The binder covered a pocket among the strands of a bacterial cupin type-2 domain-containing protein, along with the surface around its mouth: an edge strand on one side, and a short helix with its adjoining loops on the other. The pocket was lined with a mix of hydrophobic and polar side chains.

Target sequence: MHITNSEQVTPIHSPHGEVVRELIGKAAGGGDQHSVAHITLPPGTTSLKHYHPVVEESYYILAGRGSLTLGAEKQTLAAGDAVAIPINVVHQIINDGPQPLTFIAVCAPPWTPDCSVFVD

Starting design, a 71-residue minibinder: SSRIEEVEAEIKRQLRETNAEPYAEPQMRRFRRYLRENLGIDADDDDADLSDAQYRRVKRFLRKYMFALAF

Co-folded model of the target and the binder:
């Protein structure tokens, strides 16, 4: 049985402020067909706008609030919300609120840093 | 040693400093693809190196995009 606890994973810190804990995936193990990452955006964090040509993704919000841009749409997400992010659709999540935003990202096939294509 | 080797060493150092070493292989793959596709440079060619303008473009790419964790 492959068990990963987010409190026991060494976080990876992006230069843009994201704090990433891969729970299941290529690096963490336990998933050949998908990945699961625990992601925290501190208050004021703006992630980069991007899309995935191959990887289908979902977010599940654990805590805080996030502003998601998905294609031409924009929506505030809160705890308990799940959102599907189709391939080739440009998206960006930001935390413009006062509390940490924490969410799960599920990707199929498994996420790797080079699966993302940045847009301005 | 070349500017390409200098950049590869910088990438490895940044991965260590940010605990991102498990992603080293895909990140090196991304860098070599960037060289090939955006600059026309084969990183496996021992004679290949970066012009001043290409070096500035590479450093900008590293600073803004290379280490982003874009989910």

The structures were computed, and every verdict on binding is a prediction drawn from the modelled interface rather than a measurement.

At the start, the binder's C-terminal tail reached into the pocket and ended in Phe71. Its first helix and the following loop ran along target residues Thr10 to His13, while its second helix faced the target's Pro113 and Asp114. All substitutions below are in the binder.

Trial 1 made Phe67Gly, and the modelled interface deteriorated. The tail's phenylalanine had rested on the target's Pro15, whereas glycine only grazed Ser14 and Pro15. Aromatic rings stack well on proline, so losing that contact was a plausible cost.

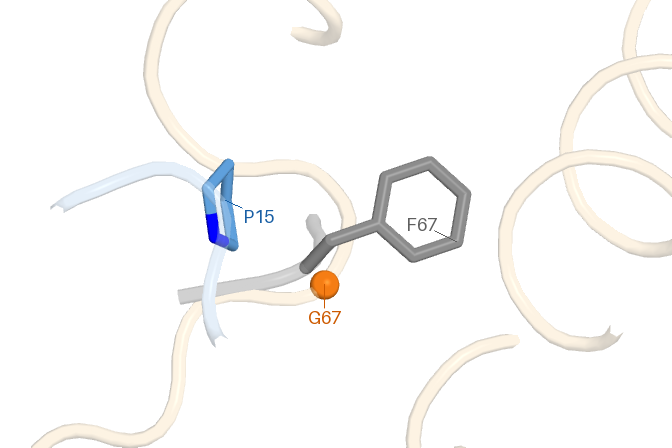
Phe67Gly beside the target's Pro15, with the old side chain in gray, the new residue in orange and the target in blue. Throughout, dashed lines are the polar contacts of just the one model drawn; the discussion ignores those that don't recur across predictions.

With Ala20Val/Phe71Tyr, trial 2 was expected to be a weaker binder. The new loop valine made fuller contact with the target's Ile12, but binder Asn19 left target Thr10. Tyrosine kept the contacts of Phe71: packing against the target's Val20, Ala37, Ile39, Ala105 and Trp111, and backbone hydrogen bonds to its His50, Tyr59 and His91. Burying a hydroxyl without a partner may have been costly, though neither substitution was tested alone.

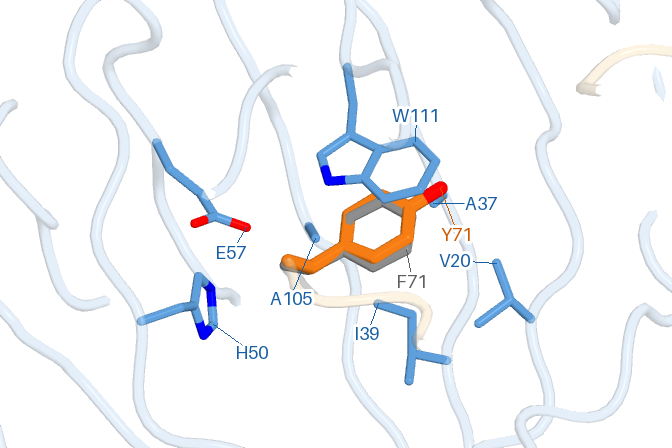
Phe71Tyr among target residues Val20, Ala37, Ile39, His50, Glu57, Ala105 and Trp111.

Asn19Leu/Tyr65His, in trial 3, also worsened the modelled interface. Leucine still touched the target's Thr10 but could not make asparagine's hydrogen bond to the Pro11 backbone. In the third helix, Tyr65 had spanned the target's Leu48 and Phe118, and the smaller histidine reached only Phe118. Either loss could have mattered.

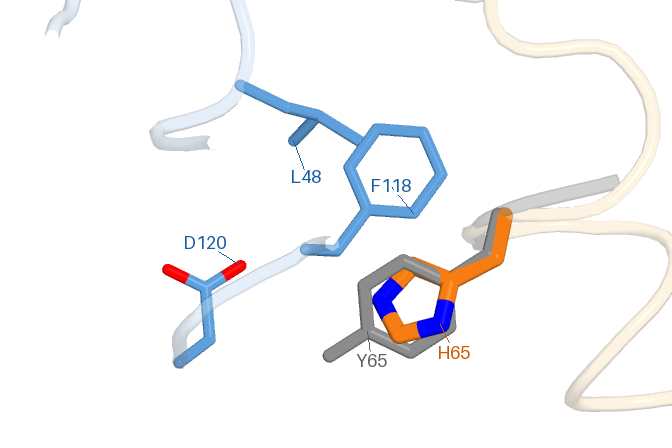
Tyr65His with the target's Leu48, Phe118 and Asp120.

Trial 4 combined Leu69Phe/Phe71Val and was predicted to bind more weakly. Leu69 had fitted against the target's Ile12, Ser14, Val20 and Trp111, of which phenylalanine retained only Ile12 and Trp111. Val71 kept the backbone hydrogen bonds and touched the target's Phe103, but gave up its Val20 and Ala37. The tail remained hydrophobic, so a poorer match in shape seems likely.

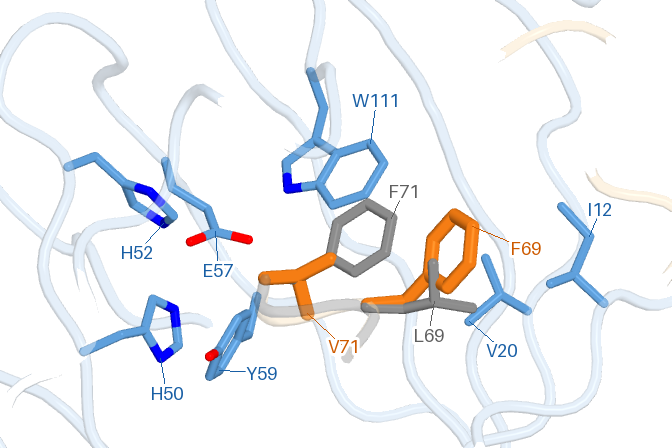
Leu69Phe/Phe71Val near target residues Ile12, Val20, His50, His52, Glu57, Tyr59 and Trp111.

The substitutions in trial 5 were Phe67Gly/Phe71Arg, and the modelled interface got worse. Arginine formed a salt bridge with the target's Glu22, but lost packing on its Val20 and Ala37, and one backbone hydrogen bond moved from target Tyr59 to His52. Gly67 again gave up the packing on target Pro15. Since that substitution had been unfavorable alone, the arginine's share is unclear.

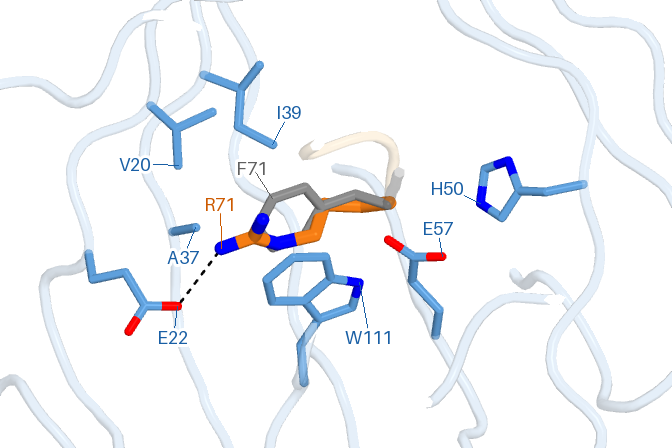
Phe71Arg amid the target's Val20, Glu22, Ala37, Ile39, His50, Glu57 and Trp111.

In trial 6, Asn19Asp/Phe71Leu left the modelled interface about the same. Aspartate, lacking an amide donor, lost the hydrogen bond to target Pro11. Leucine preserved the backbone hydrogen bonds and all the pocket packing except that on target Ala37. This suggests that a sizeable aliphatic side chain can stand in for the ring.

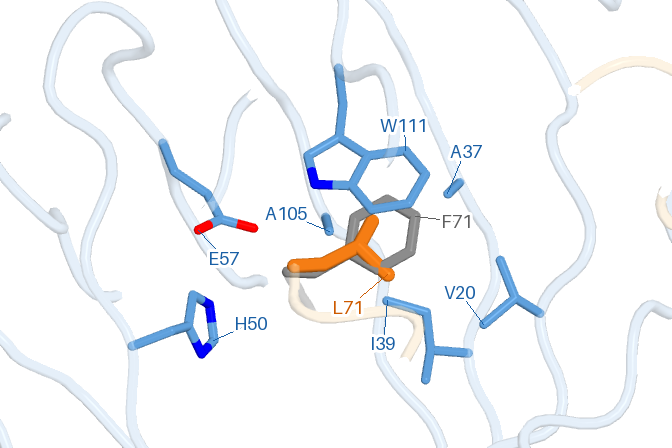
Phe71Leu surrounded by target residues Val20, Ala37, Ile39, His50, Glu57, Ala105 and Trp111.

Trial 7, Tyr23Val/Phe71Met, was expected to be a far weaker binder. The complex could not be modelled reliably, so the new contacts are unknown. In its loop, Tyr23 had bridged the target's Ile12, Ala27, Trp111 and Pro113 while hydrogen bonding to Glu22. Valine is probably too short for that job, and the pocket residue changed at the same time.

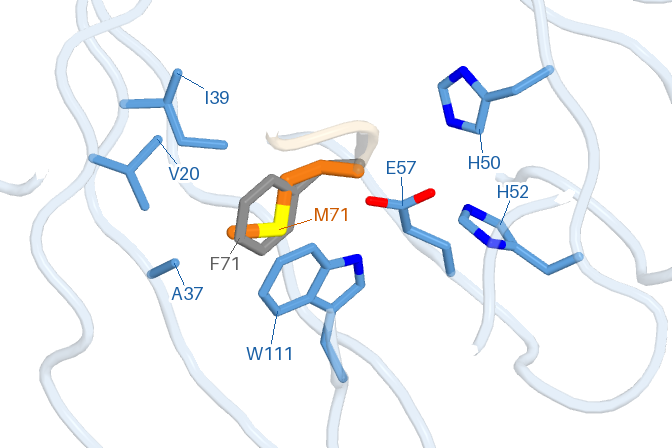
Phe71Met with the target's Val20, Ala37, Ile39, His50, His52, Glu57 and Trp111.

Phe67Lys/Phe71Gln followed in trial 8, and the modelled interface deteriorated sharply. No dependable placement of the binder emerged. Polar side chains had replaced both the ring on target Pro15 and the ring in the pocket, presumably leaving the tail too little hydrophobic surface to bury.

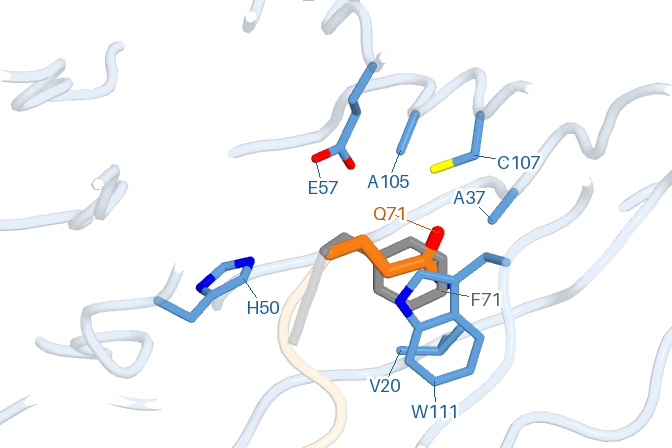
Phe71Gln and target residues Val20, Ala37, His50, Glu57, Ala105, Cys107 and Trp111.

For Phe67His/Phe71Val in trial 9, the prediction was much weaker binding, again with an uncertain binding mode. Val71 had still occupied the pocket in trial 4, so valine need not dislodge the tail. Shrinking the pocket residue while also altering the contact with target Pro15 may have been too much together.

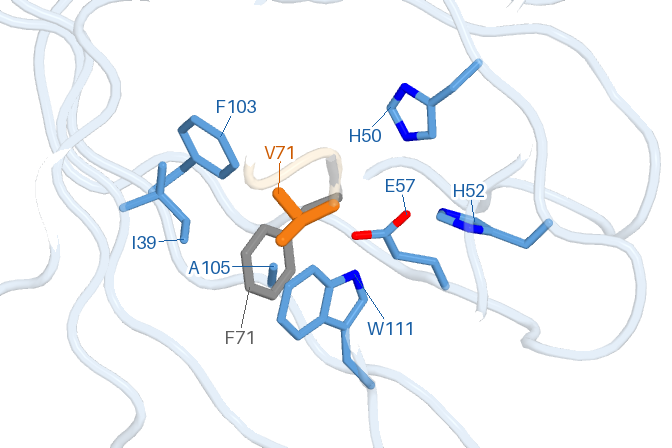
Phe71Val shown with the target's Ile39, His50, His52, Glu57, Phe103, Ala105 and Trp111.

Trial 10 introduced Tyr23Asp/Ala68Asp and was expected to be a much weaker binder, with no trustworthy model of the complex. Tyr23 had lain on a largely nonpolar patch next to the target's Glu22, and Ala68 against the target's Phe118. Carboxylates would be costly to bury at either site and might be repelled by nearby target acids.

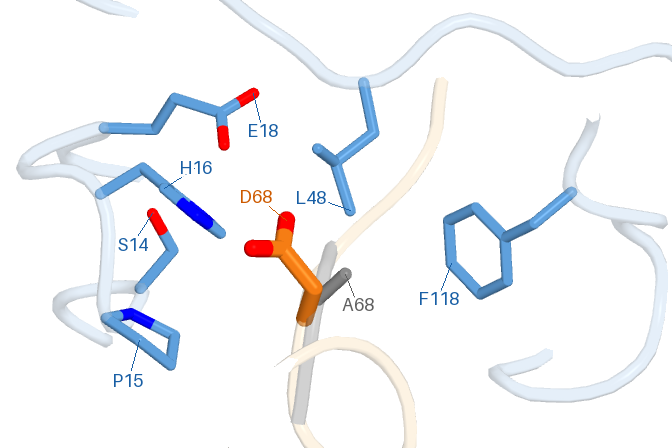
Ala68Asp near target residues Ser14, Pro15, His16, Glu18, Leu48 and Phe118.

With Ala70His in trial 11, the modelled interface deteriorated. Histidine kept this tail position's packing on the target's His50 and Phe118 and its backbone hydrogen bonds to Trp111 and Ser116, and it also reached Leu48. However, binder Ala68 lost contact with target Phe118, which hints that the larger side chain crowded the tail.

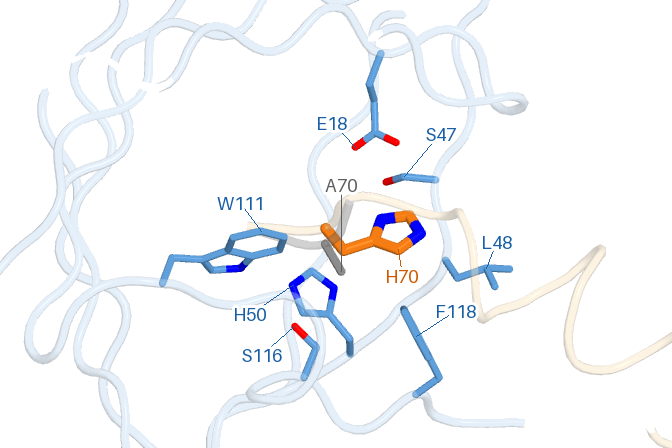
Ala70His among the target's Glu18, Ser47, Leu48, His50, Trp111, Ser116 and Phe118.

Trial 12 made Arg30Leu, and the modelled interface improved. In the second helix, arginine had packed on the target's Pro113 and Asp114 and hydrogen bonded to the Pro113 backbone. Leucine touched only Asp114, but binder Arg29 now packed on that residue too, and binder Arg33 hydrogen bonded to the backbone of target Ser116. A compact side chain may have let the helix settle better. Arg30Leu was carried forward in the best design so far.

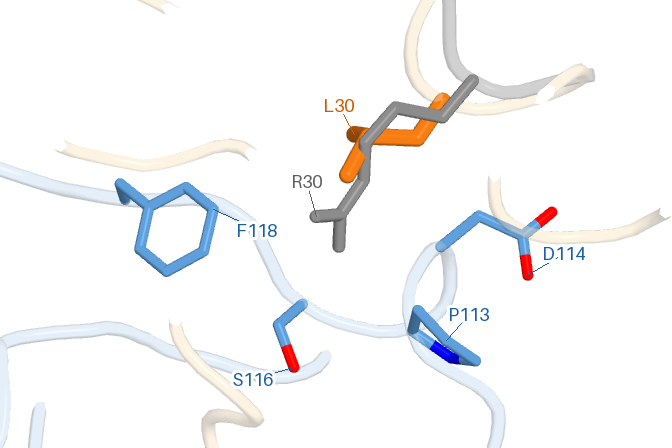
Arg30Leu facing target residues Pro113, Asp114, Ser116 and Phe118.

Asn19Asp/Tyr23Trp, in trial 13, was expected to be a weaker binder than that design. Tryptophan covered the same nonpolar patch and added the target's Ala27, but lost the hydrogen bond to Glu22. Asp19 hardly reached target Thr10, binder Ala20 came off target Ile12, and binder Phe67 came off target Pro15. The bulkier ring may have nudged its neighbors aside, though the aspartate could also have contributed.

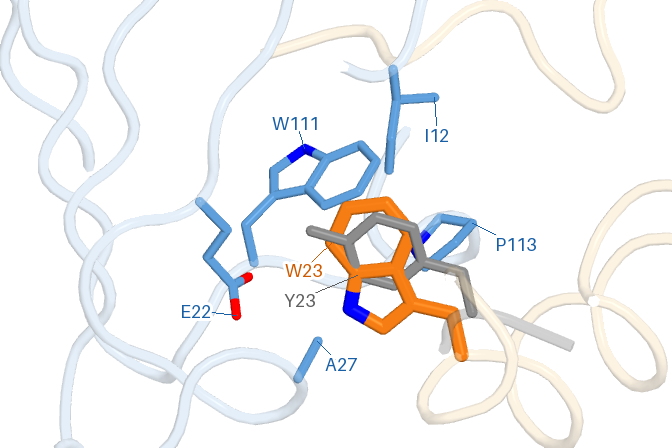
Tyr23Trp against the target's Ile12, Glu22, Ala27, Trp111 and Pro113.

Trial 14 paired Phe67Gly/Leu69Pro, with essentially no change in the modelled interface. Glycine gave up packing on target Pro15, while proline kept the target's Ser14 and Val20 and traded Ile12 and Trp111 for Glu18. Hydrogen bonds appeared from the binder's Ala70 backbone to target His50 and from its Asn19 to target Pro11, perhaps offsetting the losses.

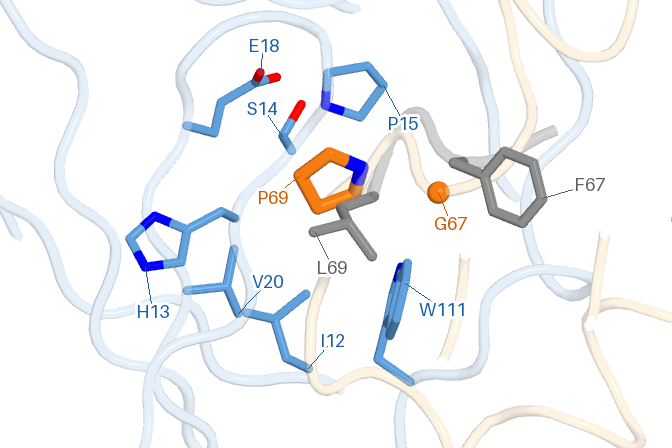
Phe67Gly/Leu69Pro alongside target residues Ile12, His13, Ser14, Pro15, Glu18, Val20 and Trp111.

After Pro26Val in trial 15, predicted binding stayed level. Near the start of the second helix, proline had touched the target's Thr112 and Pro113, and valine touched Pro113 and Asp114 instead. Binder residues 18 and 19 gained hydrogen bonds to the target's edge strand, while some packing elsewhere disappeared, apparently an even trade.

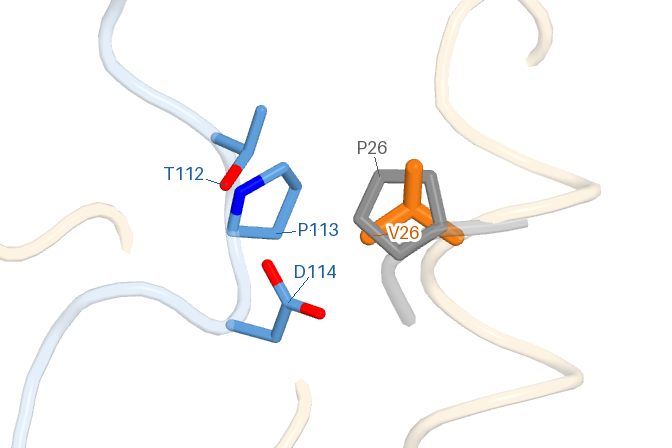
Pro26Val next to the target's Thr112, Pro113 and Asp114.

Trial 16, Thr18Ile/Gln27Tyr, was expected to be a stronger binder. At the end of the first helix, threonine had only skimmed the target. Isoleucine packed on its Ile12 and His13 and made a backbone-to-backbone hydrogen bond with His13. In the second helix, tyrosine kept glutamine's contact with target Pro113, now with a ring suited to proline. Both substitutions were kept in the best design so far.

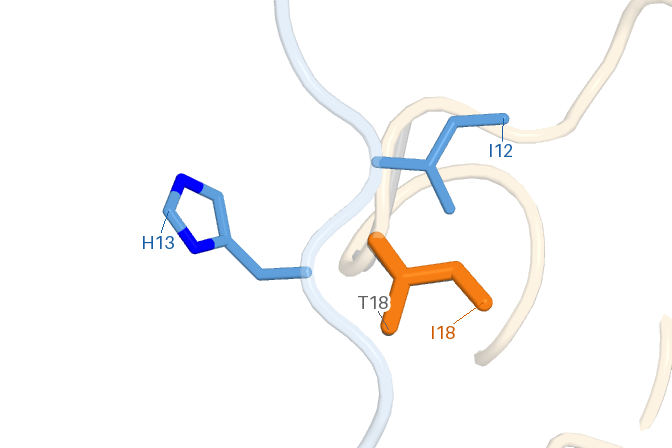
Thr18Ile with target residues Ile12 and His13.

Ile18Thr/Tyr23Phe made little difference to the modelled interface in trial 17. Threonine lost the packing on target Ile12 and His13 but held the backbone hydrogen bond. Phenylalanine kept all of Tyr23's packing without the hydrogen bond to target Glu22. Unless the two effects cancelled, the ring mattered more than its hydroxyl, and the previous gain did not depend on Ile18.

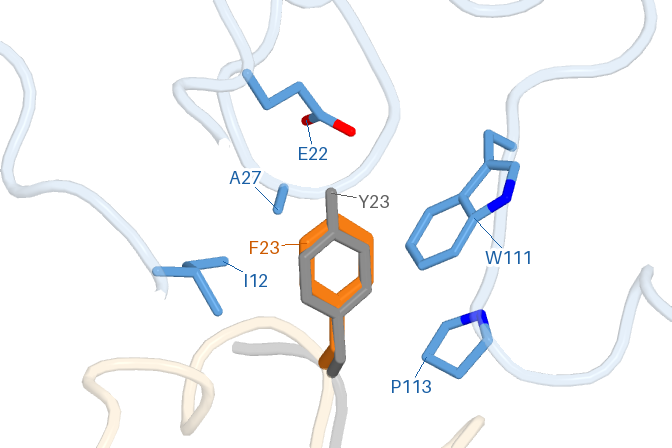
Tyr23Phe beside the target's Ile12, Glu22, Ala27, Trp111 and Pro113.

In trial 18, Pro26Gly/Phe67Gly improved the modelled interface, and both were kept. Gly26 gave up proline's packing on target Thr112 and Pro113, and Gly67 gave up target Pro15. Elsewhere, binder Tyr23 traded packing on target Ala27 for Glu22, binder Leu30 reached target Phe118, and binder Lys64 formed a salt bridge with target Asp120. The glycines may have let the binder reseat itself. Phe67Gly had been unfavorable alone on the starting design, so its effect seems to depend on context.

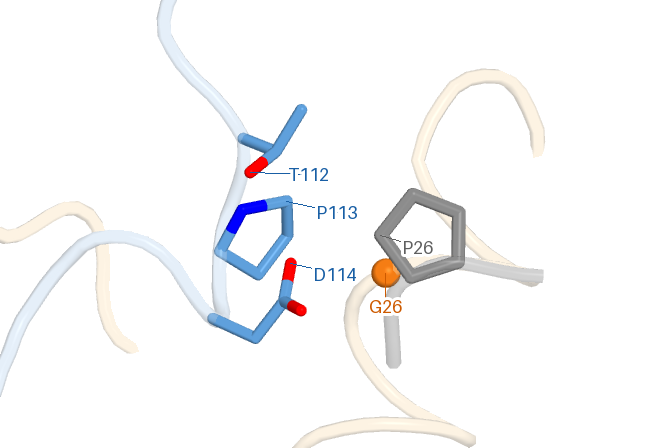
Pro26Gly near target residues Thr112, Pro113 and Asp114.

The best design overall carried Thr18Ile/Pro26Gly/Gln27Tyr/Arg30Leu/Phe67Gly. It had a confidently modelled interface and was expected to be a far stronger binder than the starting design.

Final sequence: SSRIEEVEAEIKRQLREINAEPYAEGYMRLFRRYLRENLGIDADDDDADLSDAQYRRVKRFLRKYMGALAF

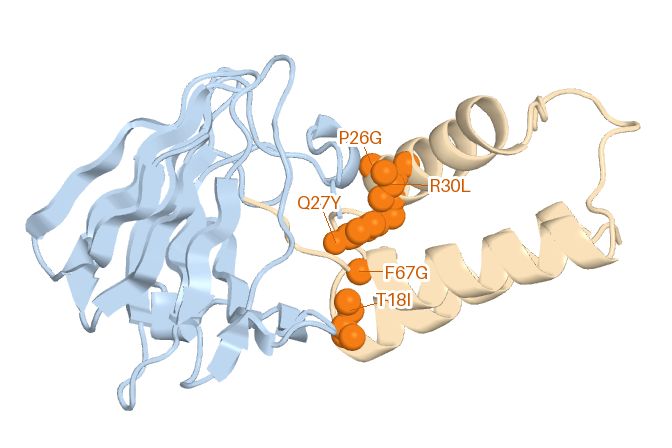
The whole final complex, with the target in pale blue, the binder in pale orange and the side chains that differ from the start as orange spheres.

For this target, the predictions favor a tail that ends in a large hydrophobic residue, phenylalanine or possibly leucine at binder position 71, with its backbone hydrogen bonded to the target's His50, Tyr59 and His91. Just before it, they favor a small Ala70, with Leu69 covering the target's Ile12 and Val20. Binder position 23 appears to need tyrosine or phenylalanine against the target's Trp111 and Pro113, and Tyr65 suits the target's Leu48 and Phe118.

Around the target's short helix, the models prefer leucine at binder position 30, with Arg29 paired to target Asp114 and Arg33 reaching the target backbone. Tyr27 and the glycines at 26 and 67 were favored only in combinations. The changes to avoid, mostly judged from paired substitutions, are polar or undersized side chains at 71, extra bulk at 70, loss of the ring at 23, and acidic residues at 23 or 68.